The target is thioredoxin from Bacillaceae.

Target sequence: MQEIDNKSAGHELEEQNIGLTYIHTPFCGTCHLARKMLTTIEVMYNRELFKECNASLHPDLMKTYQIKSVPCLLVTHHGEIVEKIYAFHSVPFMYDKLSEYVKK

Starting nanobody (VHH), numbered sequentially along the chain: QVQLQESGGGSVQAGGSLTLSCAASGYTNPVVAHGWFRQAPGKENEGVAAIWVASGSTTYADSVKGRFTISRDNAKDTVYLRMNSLKPEDTAIYYCASYEDTADGLGVKVYWGQGTQVTVSS

Predicted complex (target, then binder):
């Protein structure tokens, strides 16, 4: 999972048709499990799908997208919010939820 | 509502010392960690120091190890950054951050202060 670019984070999101950004911090115990779920999904698709973002280093991005807590998966379309996912119930749940955003 | 207020910033000569304070209030759930971050002009935000509330364990950026100390006053919800042997490279806006468990225990809320300026002249 590749880190979002600090200097161009907003521009990168605006250029993406569908952006999938995993937002976390080192101080979040549940973020380890959520990351494992997302990397499992990348393995299932055999594709890199997600960028990651350390919320502690991106206060402006957190304010812009009104991120309430971590872990969070931010779904954007050309930088506009489509969905903010805070509930990482299971790999099957997340796979099904993401199927509409990921081309088969 | 959670509020973080930094204080203790200012100007010092190289080799000097400062202690930053972060007074916190308004938590409704357990706080799991605190951190200090900084942003120098034209540079990216970087982590400086962190403390885990339950264990008291600390971590530091390599650039500040041996010079900076993070600590917490359990009774006052106040976090400190003692900065010794300051260098011009330490010039930055310093932010405190706090990490509060969500009510359901499934996530963490992150709070930031507004920042305090530290300027170190050669």
């Amino acid at each position: 999972m590749q880190e979002i670019d600090n200097k161009s984070a907003g521009h990168e999101l605006e250029e993406q048709n569908i952006g999938l950004t995993y937002i976390h911090t080192p101080f979040c115990g549940t973020c380890h499990l959520a990351r494992k779920m997302l990397t499992t999904i990348e393995v299932m698709y055999n594709r890199e799908l997600f960028k990651e973002c350390n919320a502690s280093l991106h206060p402006d991005l957190m304010k812009t997208y009104q991120i309430k807590s971590v872990p969070c998966l931010l779904v954007t379309h050309h930088g506009e919010i489509v969905e903010k996912i805070y509930a990482f119930h299971s790999v099957p749940f997340m796979y099904d939820k993401l199927s509409e955003y990921v081309k088969k | 509502q959670v509020q973080l207020q930094e204080s203790g910033g200012g100007s010092v000569q190289a080799g000097g010392s400062l202690t930053l304070s972060c007074a916190a209030s308004g938590y409704t759930n357990p706080v799991v960690a605190h951190g200090w971050f900084r942003q120098a002009p034209g540079k990216e935000n970087e982590g400086v120091a962190a403390i885990w509330v339950a264990s008291g364990s600390t971590t530091y950026a390599d650039s500040v190890k041996g010079r900076f100390t993070i600590s917490r006053d359990n009774a006052k919800d106040t976090v400190y950054l003692r900065m010794n042997s300051l260098k011009p490279e330490d010039t930055a806006i310093y932010y405190c951050a706090s990490y509060e468990d969500t009510a359901d225990g499934l996530g963490v809320k992150v709070y930031w202060g507004q920042g305090t300026q530290v300027t170190v002249s050669s």

All structures and binding outcomes here are computed predictions, not measurements.

## Trial 1: G107W

After G107W, the binder is predicted to show a large loss in affinity relative to the incumbent, here the starting design. G107, in CDR3, lies lightly against target T30, V70 and P71, and the variant cannot be placed reliably on the target. An indole may not fit there, or the loop may need glycine's backbone freedom.

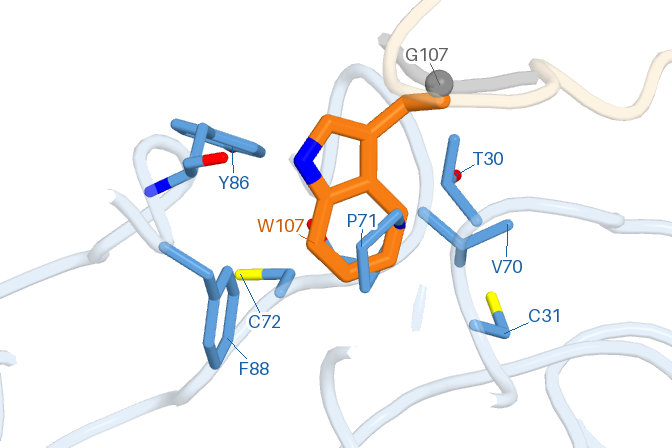
G107W overlaid on the earlier pose near target T30, V70 and P71, with the old side chain gray, the new one orange and target residues blue. Each close-up shows one of several predicted models, with close polar atoms joined by dashes; only those that persist from model to model count as bonds in the text.

## Trial 2: Y99F and V108I

Together, Y99F and V108I push predicted binding sharply downward. In the incumbent's CDR3, Y99 rests against target T25 and F27 and hydrogen-bonds to S56, while V108 contacts target C28 and pairs backbones with V70. The variant lacks a dependable pose, so the missing hydroxyl and the added methyl group cannot be judged separately.

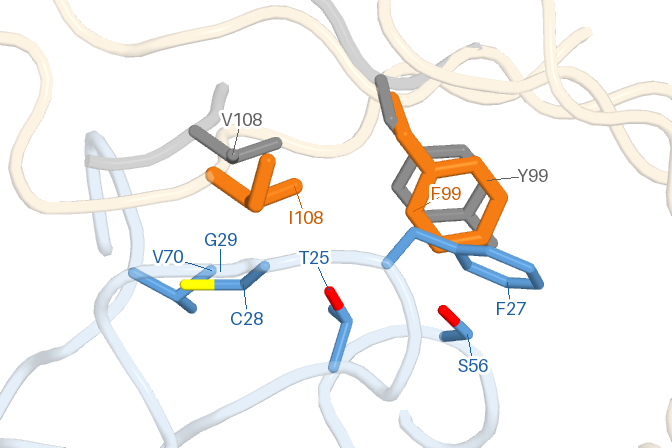
Y99F and V108I overlaid on the earlier pose near target T25, F27, C28, S56 and V70.

## Trial 3: A33E and L106Y

Carrying A33E and L106Y, the binder is expected to attach much less firmly. A33, in CDR1, sits against target F27, and the backbone of L106, in CDR3, hydrogen-bonds to target T30. No reliable complex emerges. A carboxylate plausibly suits the phenyl ring poorly, although the tyrosine may also contribute.

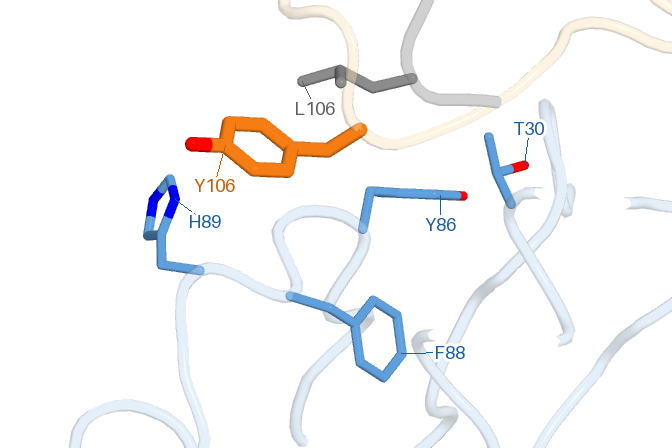
L106Y with target T30, Y86, F88 and H89.

## Trial 4: Y99R and G107P

With Y99R and G107P, predicted affinity falls far below the incumbent's, and the binding mode is uncertain. Arginine replaces the ring beside target F27 with a flexible, charged chain, and proline constrains the loop near target T30 and P71. Either could be disruptive.

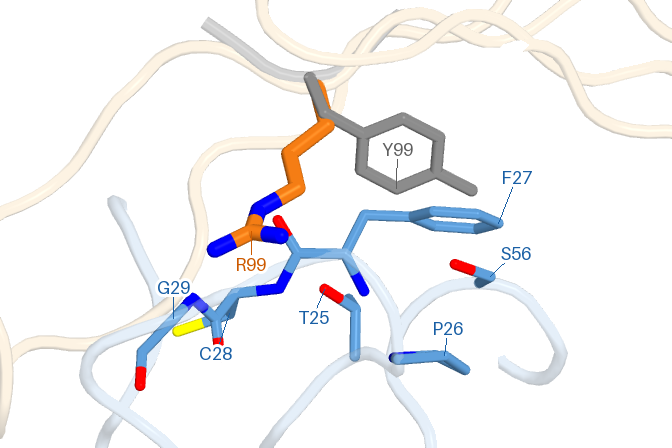
Y99R overlaid on the earlier pose near target T25, F27 and S56.

## Trial 5: Y99L and K109R

Y99L with K109R drives modelled binding steeply downward, leaving no trustworthy pose. Leucine lacks both the ring that meets target F27 and the hydroxyl that bonds to target S56. K109, in CDR3, only grazes target K68 and S69, and arginine keeps its charge. The leucine is the likelier cause, but is not isolated here.

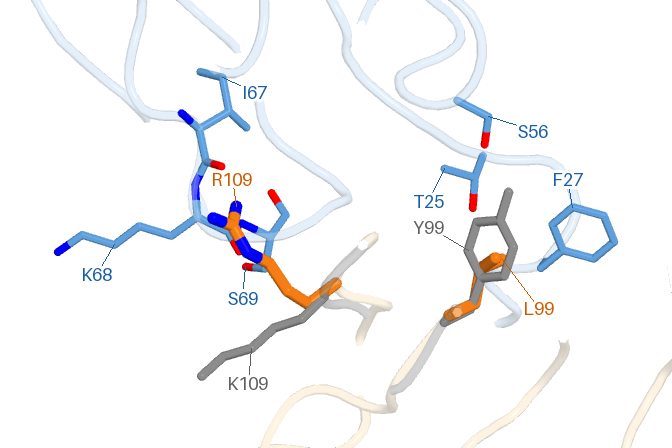
Y99L and K109R overlaid on the earlier pose near target F27, S56, K68 and S69.

## Trial 6: G107L

Carrying G107L, the binder is predicted to attach far less firmly, and its placement is unresolved. Leucine is smaller than tryptophan, yet it too fails to improve on glycine's light contact with target T30, V70 and P71. The two single substitutions suggest a need for minimal bulk or a flexible backbone.

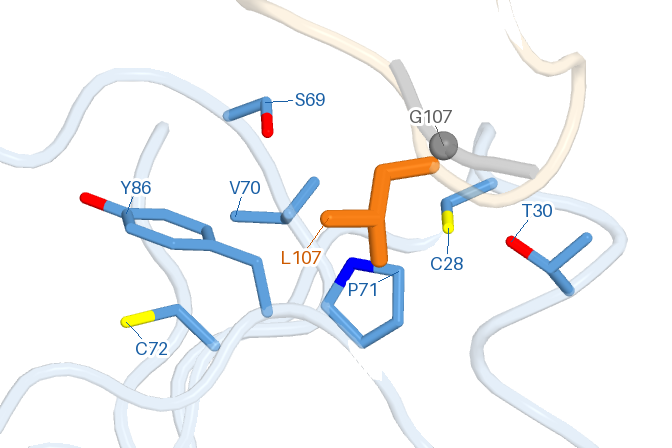
G107L overlaid on the earlier pose near target T30, V70 and P71.

## Trial 7: Y99L and L106H

After Y99L and L106H, the binder shows a large computed loss in affinity and has no dependable pose. Histidine could in principle keep the backbone bond to target T30. The loss of the ring beside target F27, shared with trial 5, is therefore the stronger suspect.

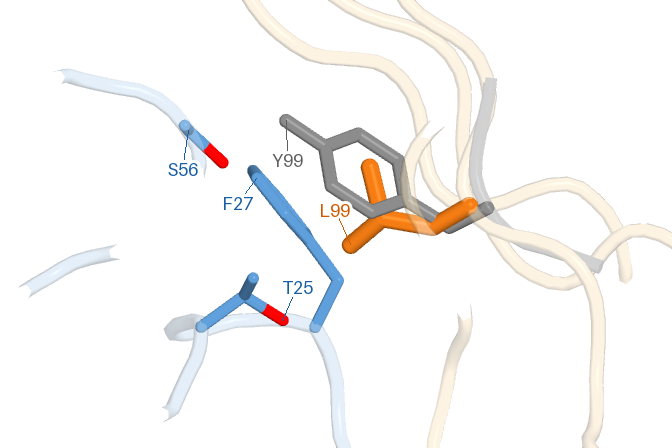
Y99L overlaid on the earlier pose near target T25, F27 and S56.

## Trial 8: V110L

V110L pushes predicted binding upward. V110, in CDR3, only brushes target T25 and V70, whereas leucine settles against both and also reaches A55 and S56. The longer nonpolar side chain appears to fill space that valine leaves open. This variant becomes the incumbent.

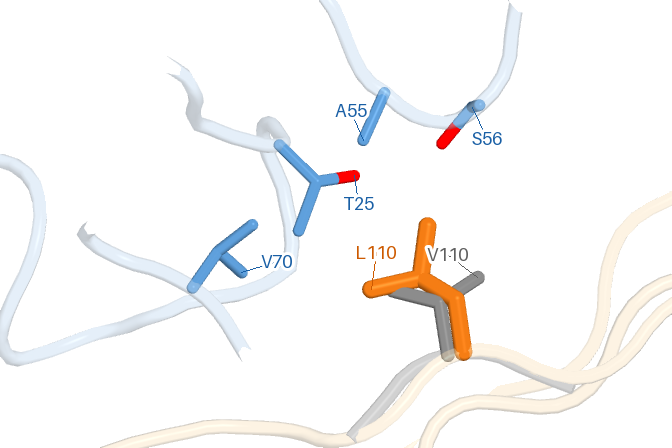
V110L with target T25, A55, S56 and V70.

## Trial 9: W52R and Y99F

Carrying W52R and Y99F, the binder is expected to attach more firmly. R52, in CDR2, lies against target F27 as the tryptophan did, and could offer a cation–π interaction. F99 gives up the hydrogen bond to target S56 but contacts T25, F27 and S56, so the hydroxyl seems dispensable. Neither substitution can be credited alone, and both are carried forward. The tolerance of F99 casts suspicion on V108I in trial 2, although the background differs.

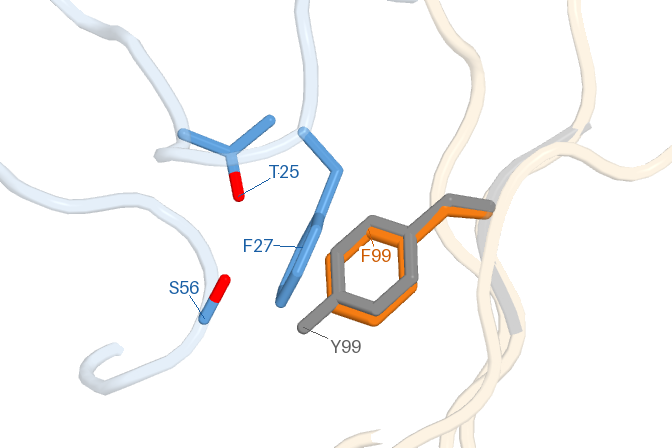
Y99F with target T25, F27 and S56.

## Trial 10: G107Y and L110H

After G107Y and L110H, the binder is predicted to lose much of its affinity relative to the incumbent, and no reliable pose is found. Tyrosine again adds bulk near target T30, V70 and P71, while histidine puts a polar ring where leucine meets target T25, A55, S56 and V70. The earlier results at binder position 107 could explain the loss, so histidine's own effect is unknown.

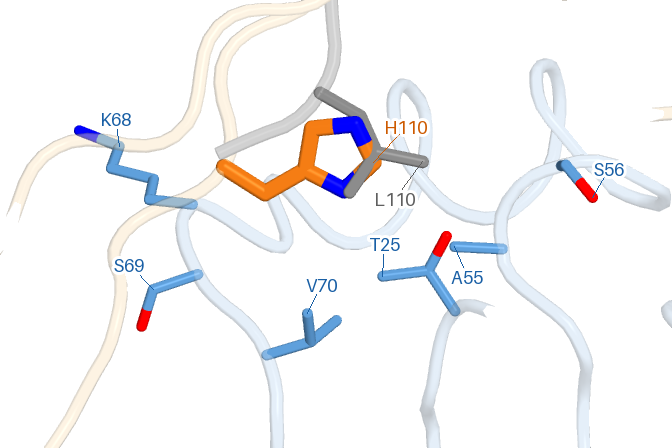
L110H with target T25, A55, S56 and V70.

## Trial 11: V32I and K109N

V32I with K109N leaves predicted binding about where it was. Binder residue 32, in CDR1, still only skims target F27, and residue 109 remains in light contact with target K68 and S69. Binder L110 gains a backbone hydrogen bond with target K68, but contacts lapse between binder R52 and target F27, F99 and target T25, and L110 and target A55. These changes may cancel, and the incumbent stays.

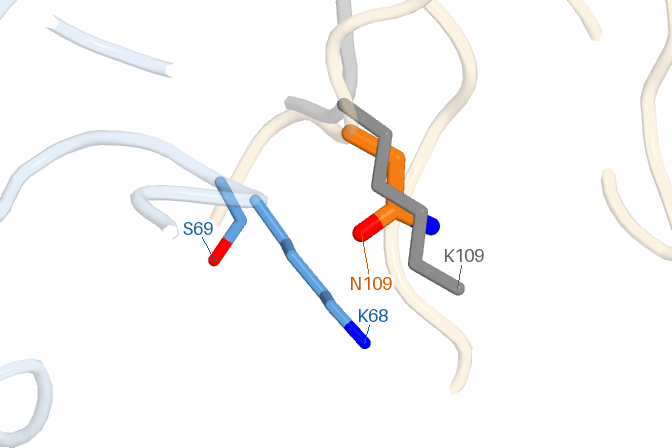
K109N with target K68 and S69.

## Trial 12: F99E and V108L

Carrying F99E and V108L, the binder attaches much less firmly in the prediction. E99 hydrogen-bonds to target T25 and S56 and still touches F27. L108 keeps its contacts with target C28 and V70 and adds F27, while binder W112 gains a bond to the target S56 backbone. These contacts do not explain the loss. One possibility is that burying a carboxylate in place of a phenyl ring costs more than the new bonds repay.

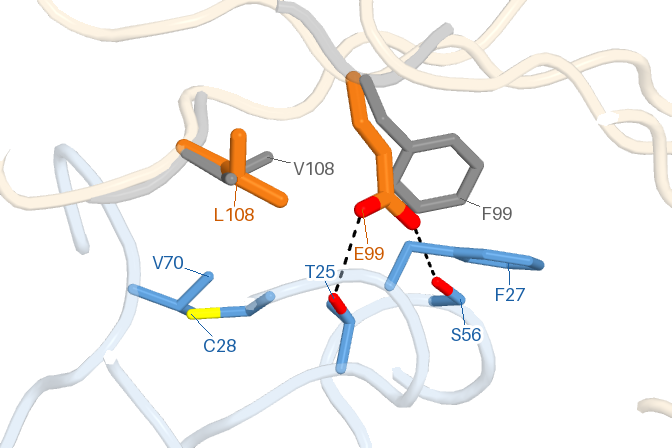
V108L and F99E with target T25, F27, C28, S56 and V70.

## Trial 13: V108S

After V108S, the binder shows a large predicted loss in affinity. Serine preserves the backbone hydrogen bond with target V70 but no longer nestles against target C28. Elsewhere, binder W112 loses contact with target S56, and easing the like-charge approach of binder E44 to target D5 does not compensate. Backbone pairing alone thus seems insufficient without valine's nonpolar contact.

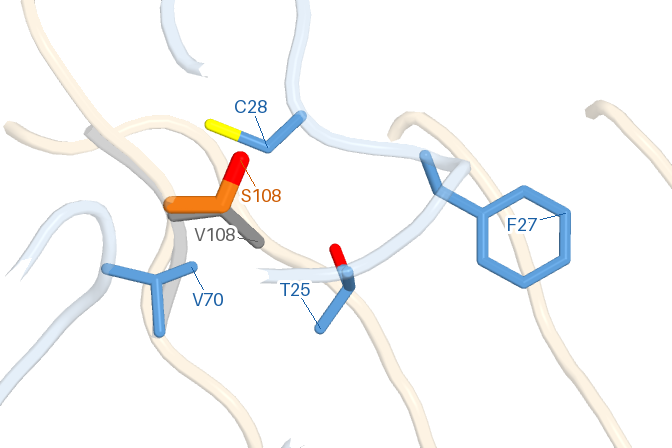
V108S with target T25, F27, C28 and V70.

## Trial 14: L106R

L106R moves computed binding essentially nowhere. Arginine makes the same backbone hydrogen bond to target T30 as leucine, which probably explains why such different side chains fare alike. The incumbent keeps L106.

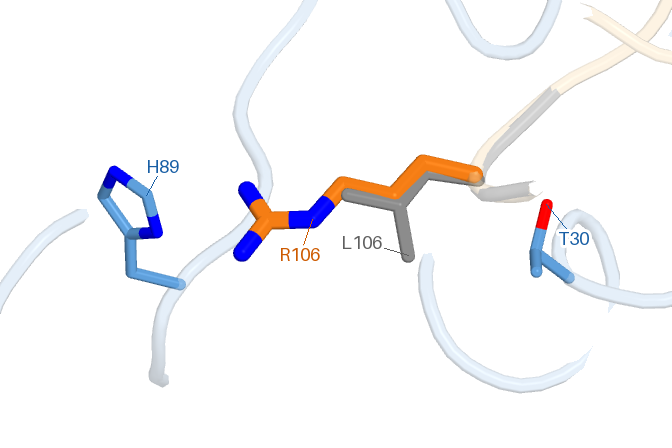
L106R with target T30 and H89.

## Trial 15: V32A and K109N

Carrying V32A and K109N, the binder is predicted to attach more firmly. A32 remains at the edge of target F27, and N109 at the edge of target K68 and S69. The clearer change is at binder L110, which leaves target S56, gains contact with M62 and K68, and pairs backbones with K68. Removing a positive charge near that lysine may let the loop approach. Trial 11 differs only in having isoleucine at binder position 32, so alanine is the better partner for N109. Both substitutions enter the incumbent.

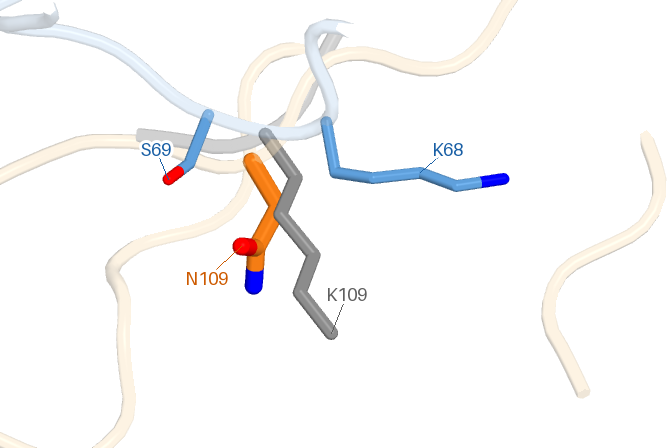
K109N with target K68 and S69.

## Trial 16: F99Y and N109K

After the reversions F99Y and N109K, the binder shows a predicted loss in affinity relative to the incumbent. Y99 recovers contact with target T25 and the hydrogen bond to S56. K109 remains peripheral, but binder L110 loses its contacts with target M62 and K68, including the backbone bond. That bond appeared both times N109 was introduced, which suggests that asparagine supports it, though the reversions are not separated.

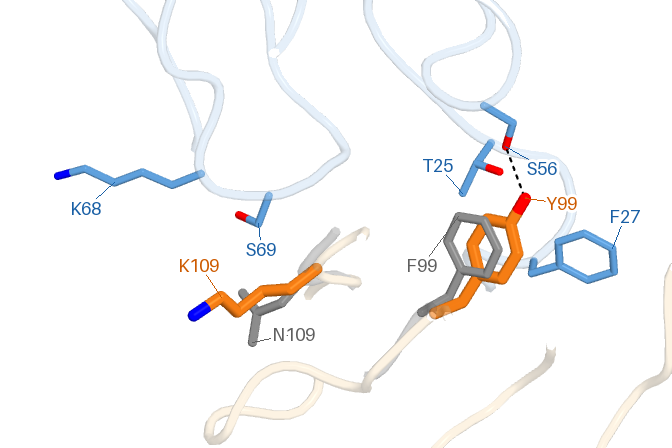
F99Y and N109K with target T25, F27, S56, K68 and S69.

## Trial 17: A32F and G105S

A32F with G105S pushes predicted binding far downward, and the variant has no credible pose. In the incumbent, A32 only just reaches target F27, and G105, in CDR3, only just reaches target T30. A phenyl ring could crowd the first site, or serine could restrict the loop at the second.

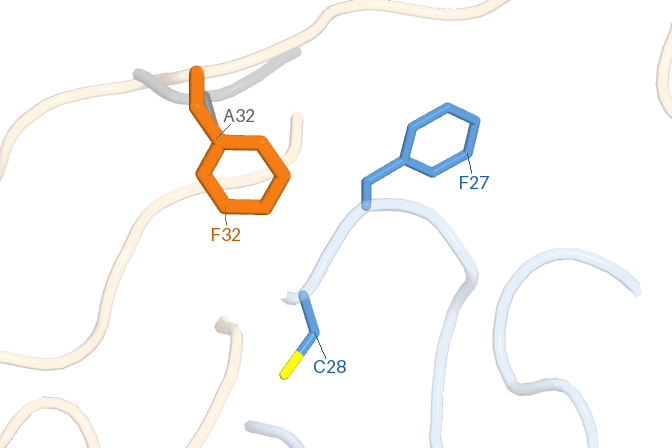
A32F overlaid on the earlier pose near target F27 and C28.

## Trial 18: F99L

Carrying F99L, the binder is expected to attach much less firmly. Leucine still touches target F27 but loses S56, and binder L110 loses its close fit against target M62 and K68. Hydrophobicity alone is apparently insufficient, as the flat ring may both span this surface and steady the loop. The result supports the suspicion of leucine in trials 5 and 7.

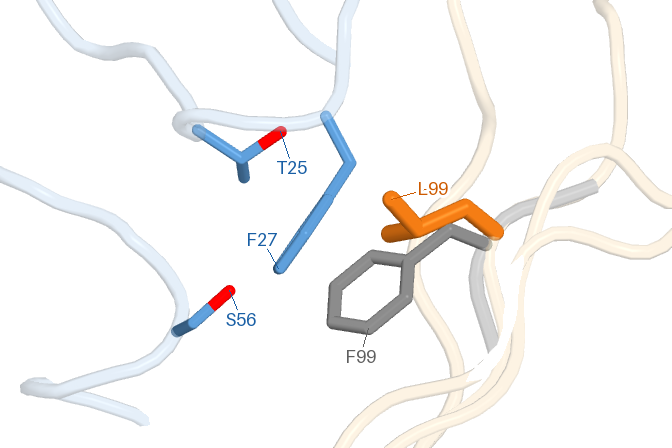
F99L with target T25, F27 and S56.

## Final design and target preferences

The best design is that of trial 15, which carries V32A, W52R, Y99F, K109N and V110L. It is predicted to bind far better than the starting nanobody, and its modelled interface is well defined.

Final sequence: QVQLQESGGGSVQAGGSLTLSCAASGYTNPVAAHGWFRQAPGKENEGVAAIRVASGSTTYADSVKGRFTISRDNAKDTVYLRMNSLKPEDTAIYYCASFEDTADGLGVNLYWGQGTQVTVSS

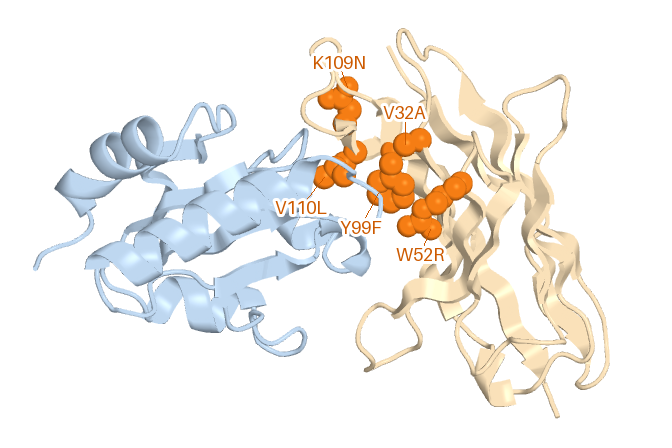
The final complex, with the target pale blue, the binder pale orange and the side chains that differ from the start as orange spheres.

The predictions favor a binder that surrounds target F27, here with A33, A50, R52 and F99; R52 also hydrogen-bonds to the target P26 backbone. Binder position 99 does best with an aromatic ring, and every variant with leucine, arginine or glutamate there fares much worse. Alanine is preferred to isoleucine at binder position 32.

Along CDR3, the predictions favor backbone hydrogen bonds from residues 106, 108 and 110 to target T30, V70 and K68, respectively. Position 106 accepts leucine or arginine. Position 108 is best left as valine against target C28, and 110 benefits from leucine, which ends up against target A55, M62, K68 and V70. Neutral asparagine at 109 accompanies that arrangement.

Binder framework residues complete the modelled interface, though none is varied. F37, N45, Y95 and W112 cover target A55, S56, L57 and P59, and E44 hydrogen-bonds to target N6.

The predictions argue most clearly against adding bulk at binder G107, shrinking V108 to a polar serine, or removing the ring at 99. Extra hydrogen bonds do not make up for such a loss in the variant that gains them, so closely fitting nonpolar side chains are the favored starting point.